The target is bacteriocin-protection protein: MKSGDIYPTLAFATQQDWETWLEQHHGEARGVWVKLAKKGVALSSITYAEAVEGALCYGWIDGQAASYDAQYWLQKFTPRGPRSHWSQTNRAKVGALQAAGKMRAAGLRQVALAQADGRWER

The starting antibody Fv, with heavy (HC) and light (LC) chains each numbered sequentially: VH: EVQLVESGGGLVQPGGSLRLSCAASGFTFSDDGMNWVRQAPGKGLEWVGQIGSKDNDYTTHYAESVKGRFTISRDDSKNSLYLQMNSLKTEDTAVYYCAREDFQNNNGFYWGQGTTVTVSS VL: DIVMTQTPLSLSVTPGQPASISCKSSQSLLIIKDFTLLNWVLQKPGQSPQRLIYEVSKRDSGVPDRFSGSGSGTDFTLKISRVEAEDVGVYYCMQNYDFPTFGQGTKLEIK

This is the structural model for those sequences.
């Protein structure tokens, strides 16, 4: 990892905005801090669940979270690495996304890699 | 007043299992991520893993040293955090702390009292 | 994992004198301009850890102003302007940029 790399910190008002960013950047970006509105804040923001859904569709995974300011907290998302773990929850979500026709090629590629090397089932 | 109280520690043989609990009070437990951190005798602090809040779909993450052996869970209706430890090794001997991460207000950890796990023949 | 390296590992200080502890991370902890997830934790003898400083320089509630944190990028410092007997214990730096890791600890003693 290069010293001094900084992920962008971005807010997304809608799930479509998040998915558009992923479509454009998922193959090249090293990561992003997604700004999510805190409880009781009257701002348009995707939810954590929506952020995870988009990430799964494009072969990305959630990481560390942090408080940012009075309005937002931050959730890190990065591309899945070759040894990234697949939780039961995320495997179930992929199943639902596949059934709904929402998975993208990049996400399906990550699932296939995990199936081929045994990470998907264990 | 924020309180985190761990329990369930004890003596266990290598290969054995143990379940730790952490009772939380004085804050809205469901809003916060929760962590386990351990400290081997005479050693520094080592992060064990975390479980996200309801808003994070209770997503879990683990240190490489415990992955596959330890499972973190929580029950928001009981304000309780759990650590299931399987296939215990002597290097798992430590004081185990639960730690609150307040994603809404602050960064960093608020710590419990600790519970001692000894893994020995 | 992000490696956190503290120096010194042990410090013996005359009461009333200043103390300084260095913490260096193996990579930058900067998220965005002026926002860095670096914390300082104090473990007093026989006690659990307690947060002292968060976001490099912000003192937790109840922490005396003789404690100050500074630094950026990979290099961070905790200073105690006038050490008191109650300050004895082990000080850890901790990063929250990725999954948490801690420095080795610096044991502060009174001479």
């Amino acid at each position: 990892m290069k010293s001094g790399d900084i992920y962008p910190t971005l807010a997304f008002a809608t799930q479509q905005d998040w998915e558009t960013w992923l479509e454009q950047h998922h193959g090249e970006a090293r990561g992003v801090w997604v700004k999510l509105a805190k409880k009781g804040v009257a701002l348009s923001s995707i939810t954590y669940a929506e952020a995870v859904e988009g990430a799964l569709c494009y072969g990305w995974i959630d990481g560390q979270a942090a408080s940012y300011d009075a309005q937002y907290w931050l959730q890190k998302f990065t591309p899945r690495g070759p040894r990234s773990h697949w939780s039961q929850t995320n495997r179930a979500k992929v199943g639902a996304l596949q059934a709904a026709g929402k998975m993208r090629a990049a996400g399906l590629r990550q699932v296939a890699l995990a199936q081929a090397d045994g990470r998907w089932e264990r | 007043e924020v309180q985190l109280v761990e329990s369930g520690g004890g003596l266990v043989q290598p290969g054995g299992s143990l379940r730790l609990s952490c009772a939380a009070s004085g804050f809205t437990f469901s809003d916060d991520g929760m962590n386990w951190v351990r400290q081997a005798p005479g050693k520094g602090l080592e992060w064990v893993g975390q479980i996200g809040s309801k808003d994070n779909d209770y997503t879990t993450h683990y240190a490489e040293s415990v992955k596959g052996r330890f499972t973190i869970s929580r029950d928001d209706s009981k304000n309780s955090l759990y650590l299931q430890m399987n296939s215990l090794k002597t290097e798992d001997t430590a004081v185990y702390y639960c730690a609150r991460e307040d994603f809404q207000n602050n960064n960093g950890f608020y710590w419990g009292q600790g519970t001692t796990v000894t893994v020995s023949s | 994992d992000i490696v956190m390296t503290q120096t010194p590992l042990s410090l013996s200080v005359t009461p009333g004198q200043p103390a300084s502890i260095s913490c260096k991370s193996s990579q930058s902890l900067l998220i965005i301009k002026d926002f860095t997830l670096l914390n300082w934790v104090l473990q007093k003898p026989g006690q659990s850890p307690q947060r002292l400083i968060y976001e490099v320089s912000k003192r937790d509630s109840g922490v005396p102003d003789r404690f100050s944190g500074s630094g950026s990028g990979t290099d961070f410092t905790l200073k105690i302007s006038r050490v008191e007997a109650e300050d004895v214990g082990v000080y850890y730096c901790m990063q929250n940029y990725d999954f948490p890791t801690f420095g080795q600890g610096t044991k502060l003693e009174i001479k």

All structures and binding effects here are computed predictions, not measurements.

## Mutant 1: LC L30V

LC L30V shortens a CDR-L1 leucine that rests against target I6. Carrying it, the binder is predicted to bind less well than its parent, the starting design. The mutant has no reliable modelled pose, but valine may be too short to preserve that hydrophobic contact.

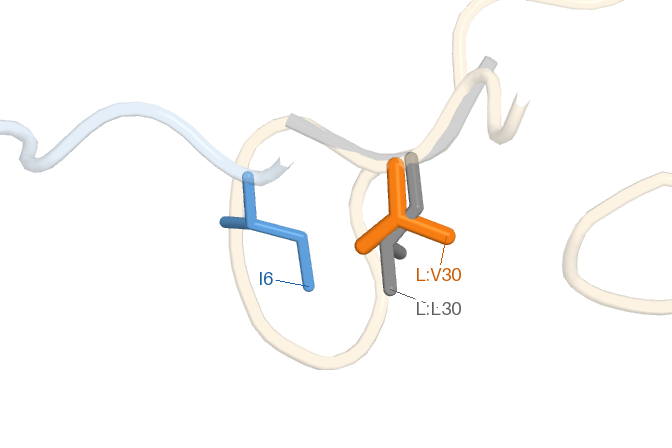
LC L30V beside target I6, with the old side chain gray, the new one orange and target residues blue. These views use one predicted model apiece and draw its polar contacts as dashes; the discussion ignores those that don't recur across predictions.

## Mutant 2: HC D55I

HC D55I replaces a CDR-H2 aspartate that only grazes target K39 and Y48. The prediction for this mutant vs. the parent: weaker. Its placement is uncertain, though trading a negative charge for a hydrophobic group near a lysine is plausibly unfavorable.

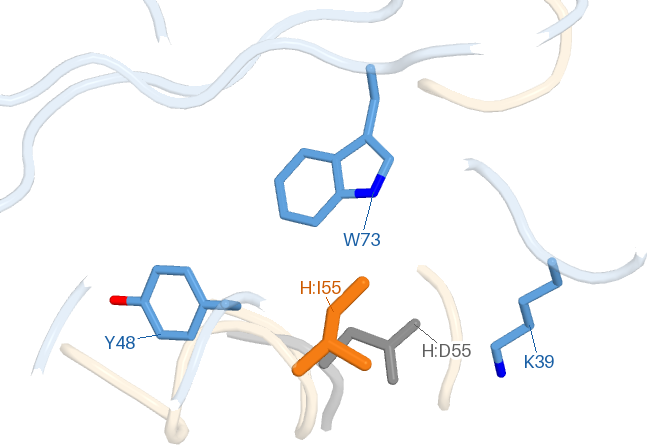
HC D55I overlaid on the parent's pose, with target K39, Y48 and W73.

## Mutant 3: HC N107R and LC E55A

HC N107, in CDR-H3, lies against target A66 and S67 and hydrogen-bonds to the S67 backbone. LC E55, in CDR-L2, makes no consistent contact. Introduced together, N107R and E55A are a large predicted setback. No dependable pose emerges. Arginine may not fit where asparagine does, but the two replacements cannot be separated.

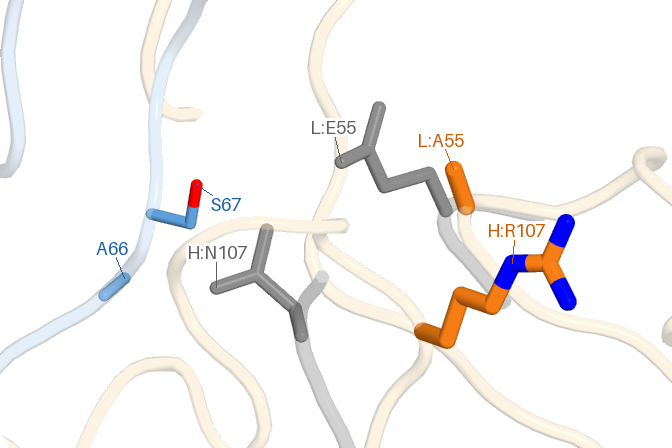
HC N107R and LC E55A overlaid on the parent's pose, with target A66 and S67.

## Mutant 4: LC F35Y and LC F99D

Two phenylalanines change: LC F35 in CDR-L1, which touches target Y68 and L74, and LC F99 in CDR-L3, which covers target G63. Our model estimates that the pair diminishes binding. The new contacts are unresolved. Both replacements add polarity, so either could carry a cost for shedding water at the interface.

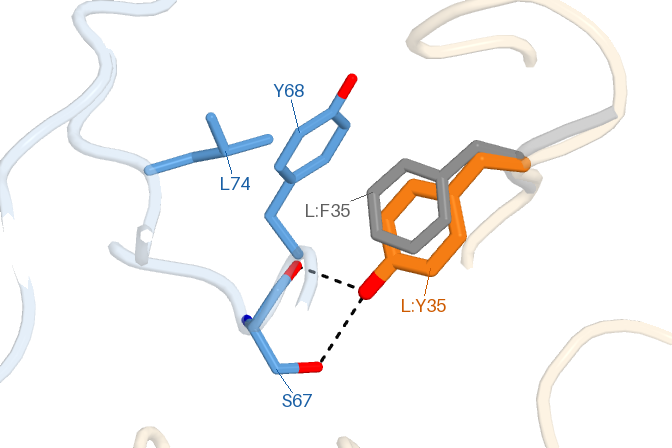
LC F35Y with target S67, Y68 and L74.

## Mutant 5: LC F99T

LC F99T alone swaps the ring over target G63 for threonine. With it, the binder is expected to be greatly impaired relative to the parent. The model cannot place it confidently. Glycine leaves a strand's backbone exposed, and a flat ring probably covers that surface better than a small polar group.

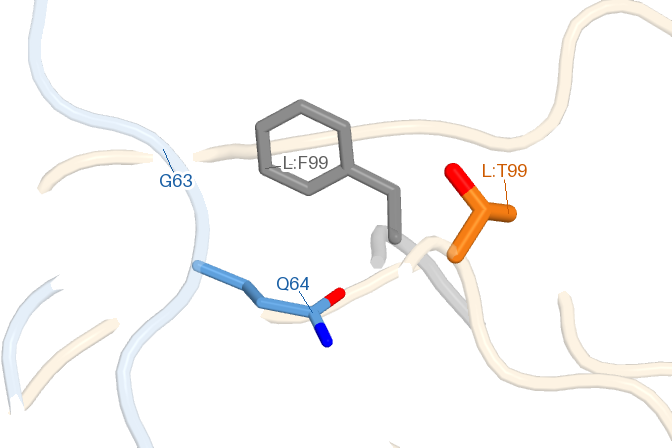
LC F99T with target G63 and Q64.

## Mutant 6: LC I31S

LC I31S puts serine where a CDR-L1 isoleucine meets target W33. Against the parent, its computed binding is much weaker. There is no trustworthy pose to inspect, but serine presumably lacks the hydrophobic shape that fits against the tryptophan.

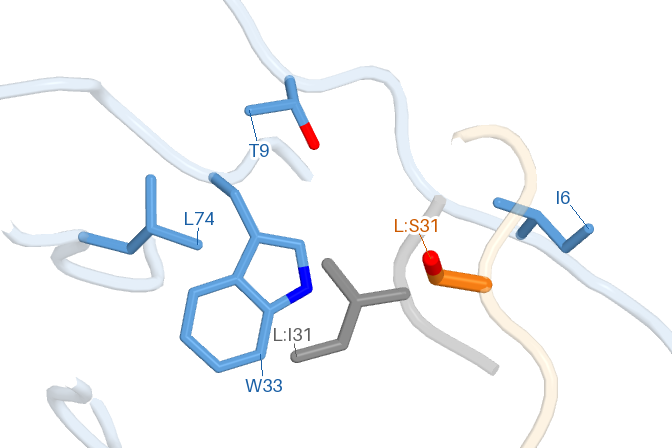
LC I31S overlaid on the parent's pose, with target I6, T9, W33 and L74.

## Mutant 7: LC I31L and LC E55D

LC I31L moves the branch point of the side chain touching target W33, while LC E55D shortens an acid with no stable target partner. In this binder, the pair is a large setback for predicted binding. The geometry is again uncertain. LC position 31 may need isoleucine's particular shape as well as its hydrophobicity, although E55D could also contribute.

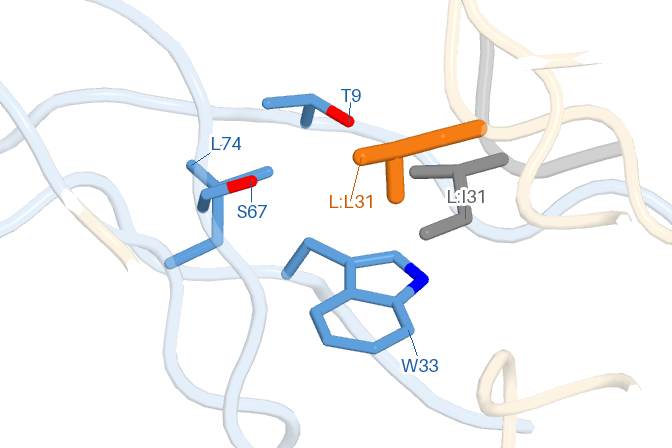
LC I31L with target T9, W33, S67 and L74.

## Mutant 8: LC I32G

LC I32G removes a CDR-L1 side chain that leans on target Y68. Our model estimates that it boosts binding, and this mutant becomes the parent.

The glycine only brushes target T9, and LC L30 loses its contact with target I6, so the contacts do not explain the gain. Glycine's backbone freedom may let the loop settle more comfortably.

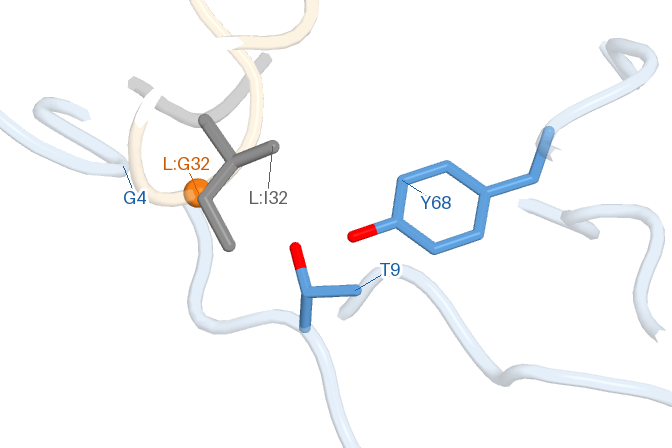
LC I32G with target G4, T9 and Y68.

## Mutant 9: HC G33H

HC G33H adds a side chain at a CDR-H1 position with no regular target contact. Carrying it, the binder is predicted to improve on the parent, and the replacement is kept.

The histidine just reaches target A65. Elsewhere, HC N107 gains packing against target A66, LC Q27 meets target I6, and LC S28 hydrogen-bonds to the backbone of target S3. The benefit may be indirect, arising from how the whole Fv sits.

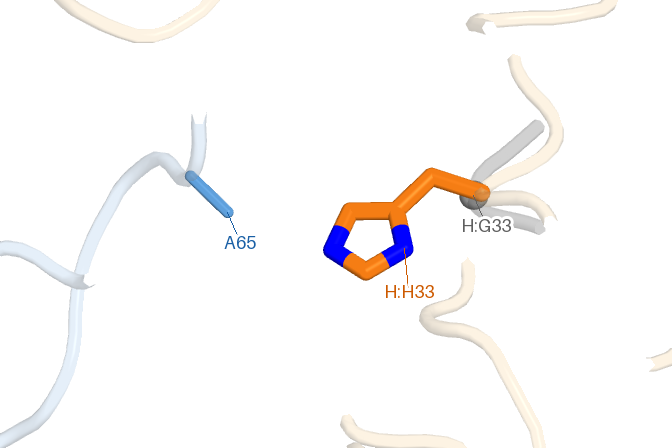
HC G33H with target A65.

## Mutant 10: HC F103I

HC F103, in CDR-H3, contacts target A65, A66 and W73 and shares a backbone hydrogen bond with target S67. F103I vs. the parent: stronger in the model, so it is carried forward.

Isoleucine keeps only the contacts with the two alanines, while HC N56 picks up packing against target W73. A compact hydrophobic group may suit this alanine patch and leave more room around the tryptophan.

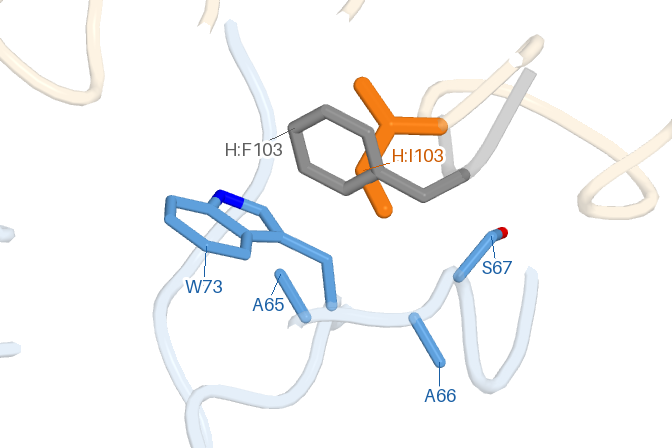
HC F103I with target A65, A66, S67 and W73.

## Mutant 11: LC Y97F

LC Y97, in CDR-L3, nestles against target Y7, W33 and K76, with a backbone hydrogen bond to that lysine. Introduced into this binder, Y97F is roughly neutral for predicted binding, and the parent keeps its tyrosine.

Phenylalanine preserves all those contacts, suggesting that the hydroxyl adds little. Elsewhere, HC H61 gains contact with target D62, and LC N96 loses a backbone hydrogen bond to target Q64.

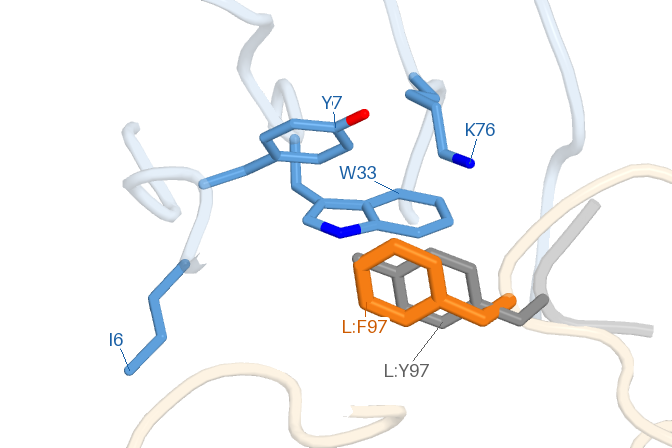
LC Y97F with target I6, Y7, W33 and K76.

## Mutant 12: HC N56W and LC D98Q

HC N56, in CDR-H2, touches target Y48 and W73 and hydrogen-bonds to target Q75. LC D98, in CDR-L3, skims target Q64 and K76. Our model estimates that N56W with D98Q boosts binding, and both pass into the parent.

Tryptophan retains the asparagine's contacts, hydrogen bond included, and also reaches target A65, while LC Q98 stays peripheral. HC H61 gains packing with target D62, as does LC F35 with target L74, and HC I103 adds a backbone hydrogen bond to target W73. In exchange, HC D57 and T59 let go of target Y48, and HC E101 loses its bond to target Q64. A large ring that still donates a hydrogen bond plausibly suits this aromatic patch, but neither replacement is tested alone.

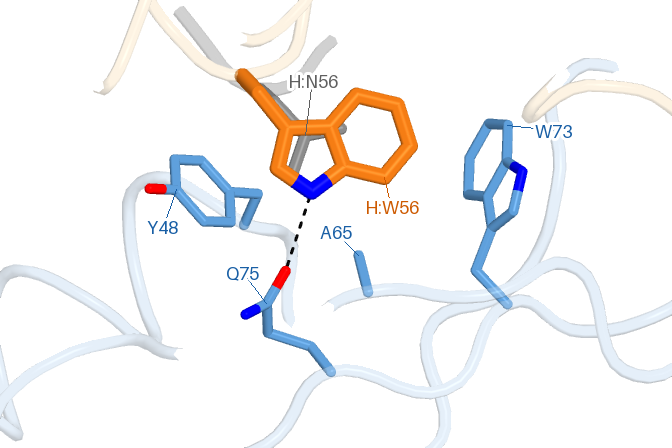
HC N56W with target Y48, A65, W73 and Q75.

## Mutant 13: HC I103P and LC F99Y

HC I103 sits on target A65 and A66, with a backbone hydrogen bond to target W73, and LC F99 covers target G63 and Q64. Carrying I103P and F99Y, the binder is predicted to be severely impaired relative to the parent.

Proline keeps target A65 and bonds to the S67 backbone, but gives up A66 and W73. Tyrosine keeps the ring's packing and adds hydrogen bonds to target G63 and Q64. Although HC Q104 now touches target W73, HC Q50 and H61 lose their bonds to target Q64 and D62, respectively. Proline may constrain CDR-H3, or the added hydroxyl may disturb nearby polar contacts.

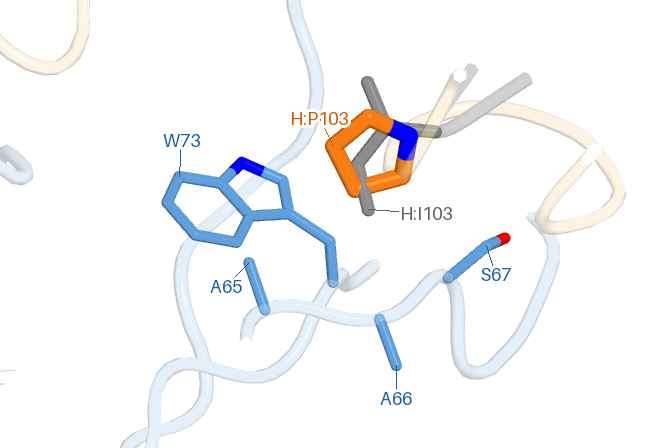
HC I103P with target A65, A66, S67 and W73.

## Mutant 14: HC W56I and LC F99Q

Two rings are replaced: HC W56, which spans target Y48, A65 and W73 and bonds to Q75, and LC F99, over target G63 and Q64. The prediction for this pair vs. the parent: far weaker.

Isoleucine holds only target Y48 and W73, and glutamine hardly reaches target Q64. HC Q50 loses its bond to target Q64, and HC H61 leaves target D62. A salt bridge from HC D31 to target K39 appears, along with packing of HC Q104 on target K38. Lost aromatic surface at either site probably outweighs those gains.

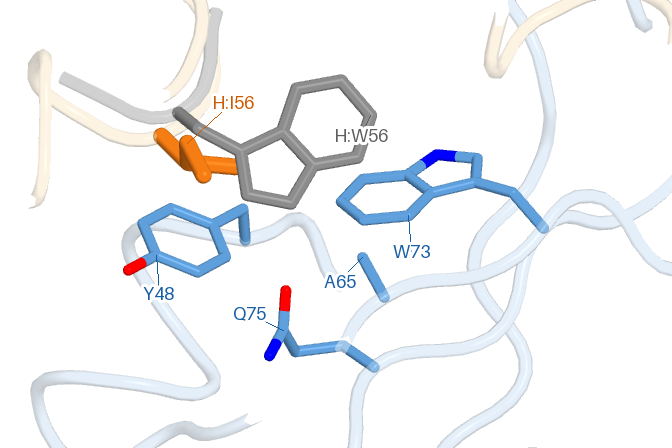
HC W56I with target Y48, A65, W73 and Q75.

## Mutant 15: HC W56N and LC F99Y

HC W56N restores asparagine where tryptophan meets target Y48, A65, W73 and Q75, and LC F99Y adds a hydroxyl to the ring over target G63 and Q64. Introduced together, they are a large setback for modelled binding.

Asparagine keeps target Y48 and Q75 but loses A65 and W73. Tyrosine again adds hydrogen bonds, and HC H61 again loses its bond to target D62. Target K39 switches its salt bridge from HC D55 to HC D31, while HC D57 regains target Y48 and HC E101 regains target Q64. Both mutants containing F99Y fare poorly, which casts suspicion on the hydroxyl without isolating it.

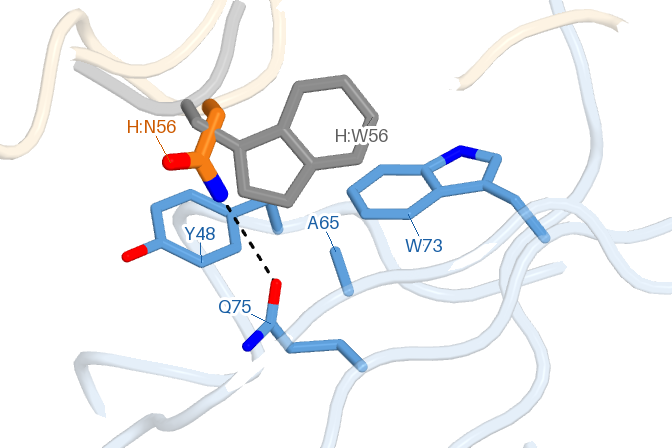
HC W56N with target Y48, A65, W73 and Q75.

## What this target wants

The best design is mutant 12, which combines LC I32G and D98Q with HC G33H, N56W and F103I and is predicted to bind far better than the start.

Its sequence: VH: EVQLVESGGGLVQPGGSLRLSCAASGFTFSDDHMNWVRQAPGKGLEWVGQIGSKDWDYTTHYAESVKGRFTISRDDSKNSLYLQMNSLKTEDTAVYYCAREDIQNNNGFYWGQGTTVTVSS VL: DIVMTQTPLSLSVTPGQPASISCKSSQSLLIGKDFTLLNWVLQKPGQSPQRLIYEVSKRDSGVPDRFSGSGSGTDFTLKISRVEAEDVGVYYCMQNYQFPTFGQGTKLEIK

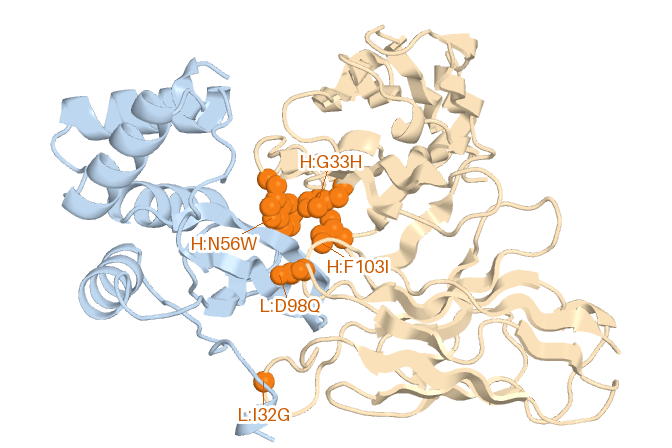
The final complex, with the target pale blue, the binder pale orange and side chains that differ from the start as orange spheres.

The predictions favor closely fitted hydrophobic side chains across the target's strands. On the light chain, that means phenylalanine at 99 over target G63 and Q64, isoleucine at 31 against target W33 and L74, and tyrosine or phenylalanine at 97 beside target Y7 and W33. LC L30 and F35 are also worth keeping. On the heavy chain, they favor isoleucine at 103 on target A65 and A66 and, judging from paired replacements, tryptophan at 56 against target Y48 and W73.

Around that core, the model prefers glycine at LC 32 and histidine at HC 33, despite their slight direct contact. The best design also has polar partners for the target: HC D55 and D57 for its K39 and K93, HC Q50 for its Q64, HC H61 for its D62, and HC N107 for its S67 backbone.

The predictions argue against small polar residues at LC 31 or 99, valine at LC 30 and isoleucine at HC 55. Evidence from double mutants also warns against proline at HC 103, arginine at HC 107, and even the conservative-looking LC I31L and F99Y.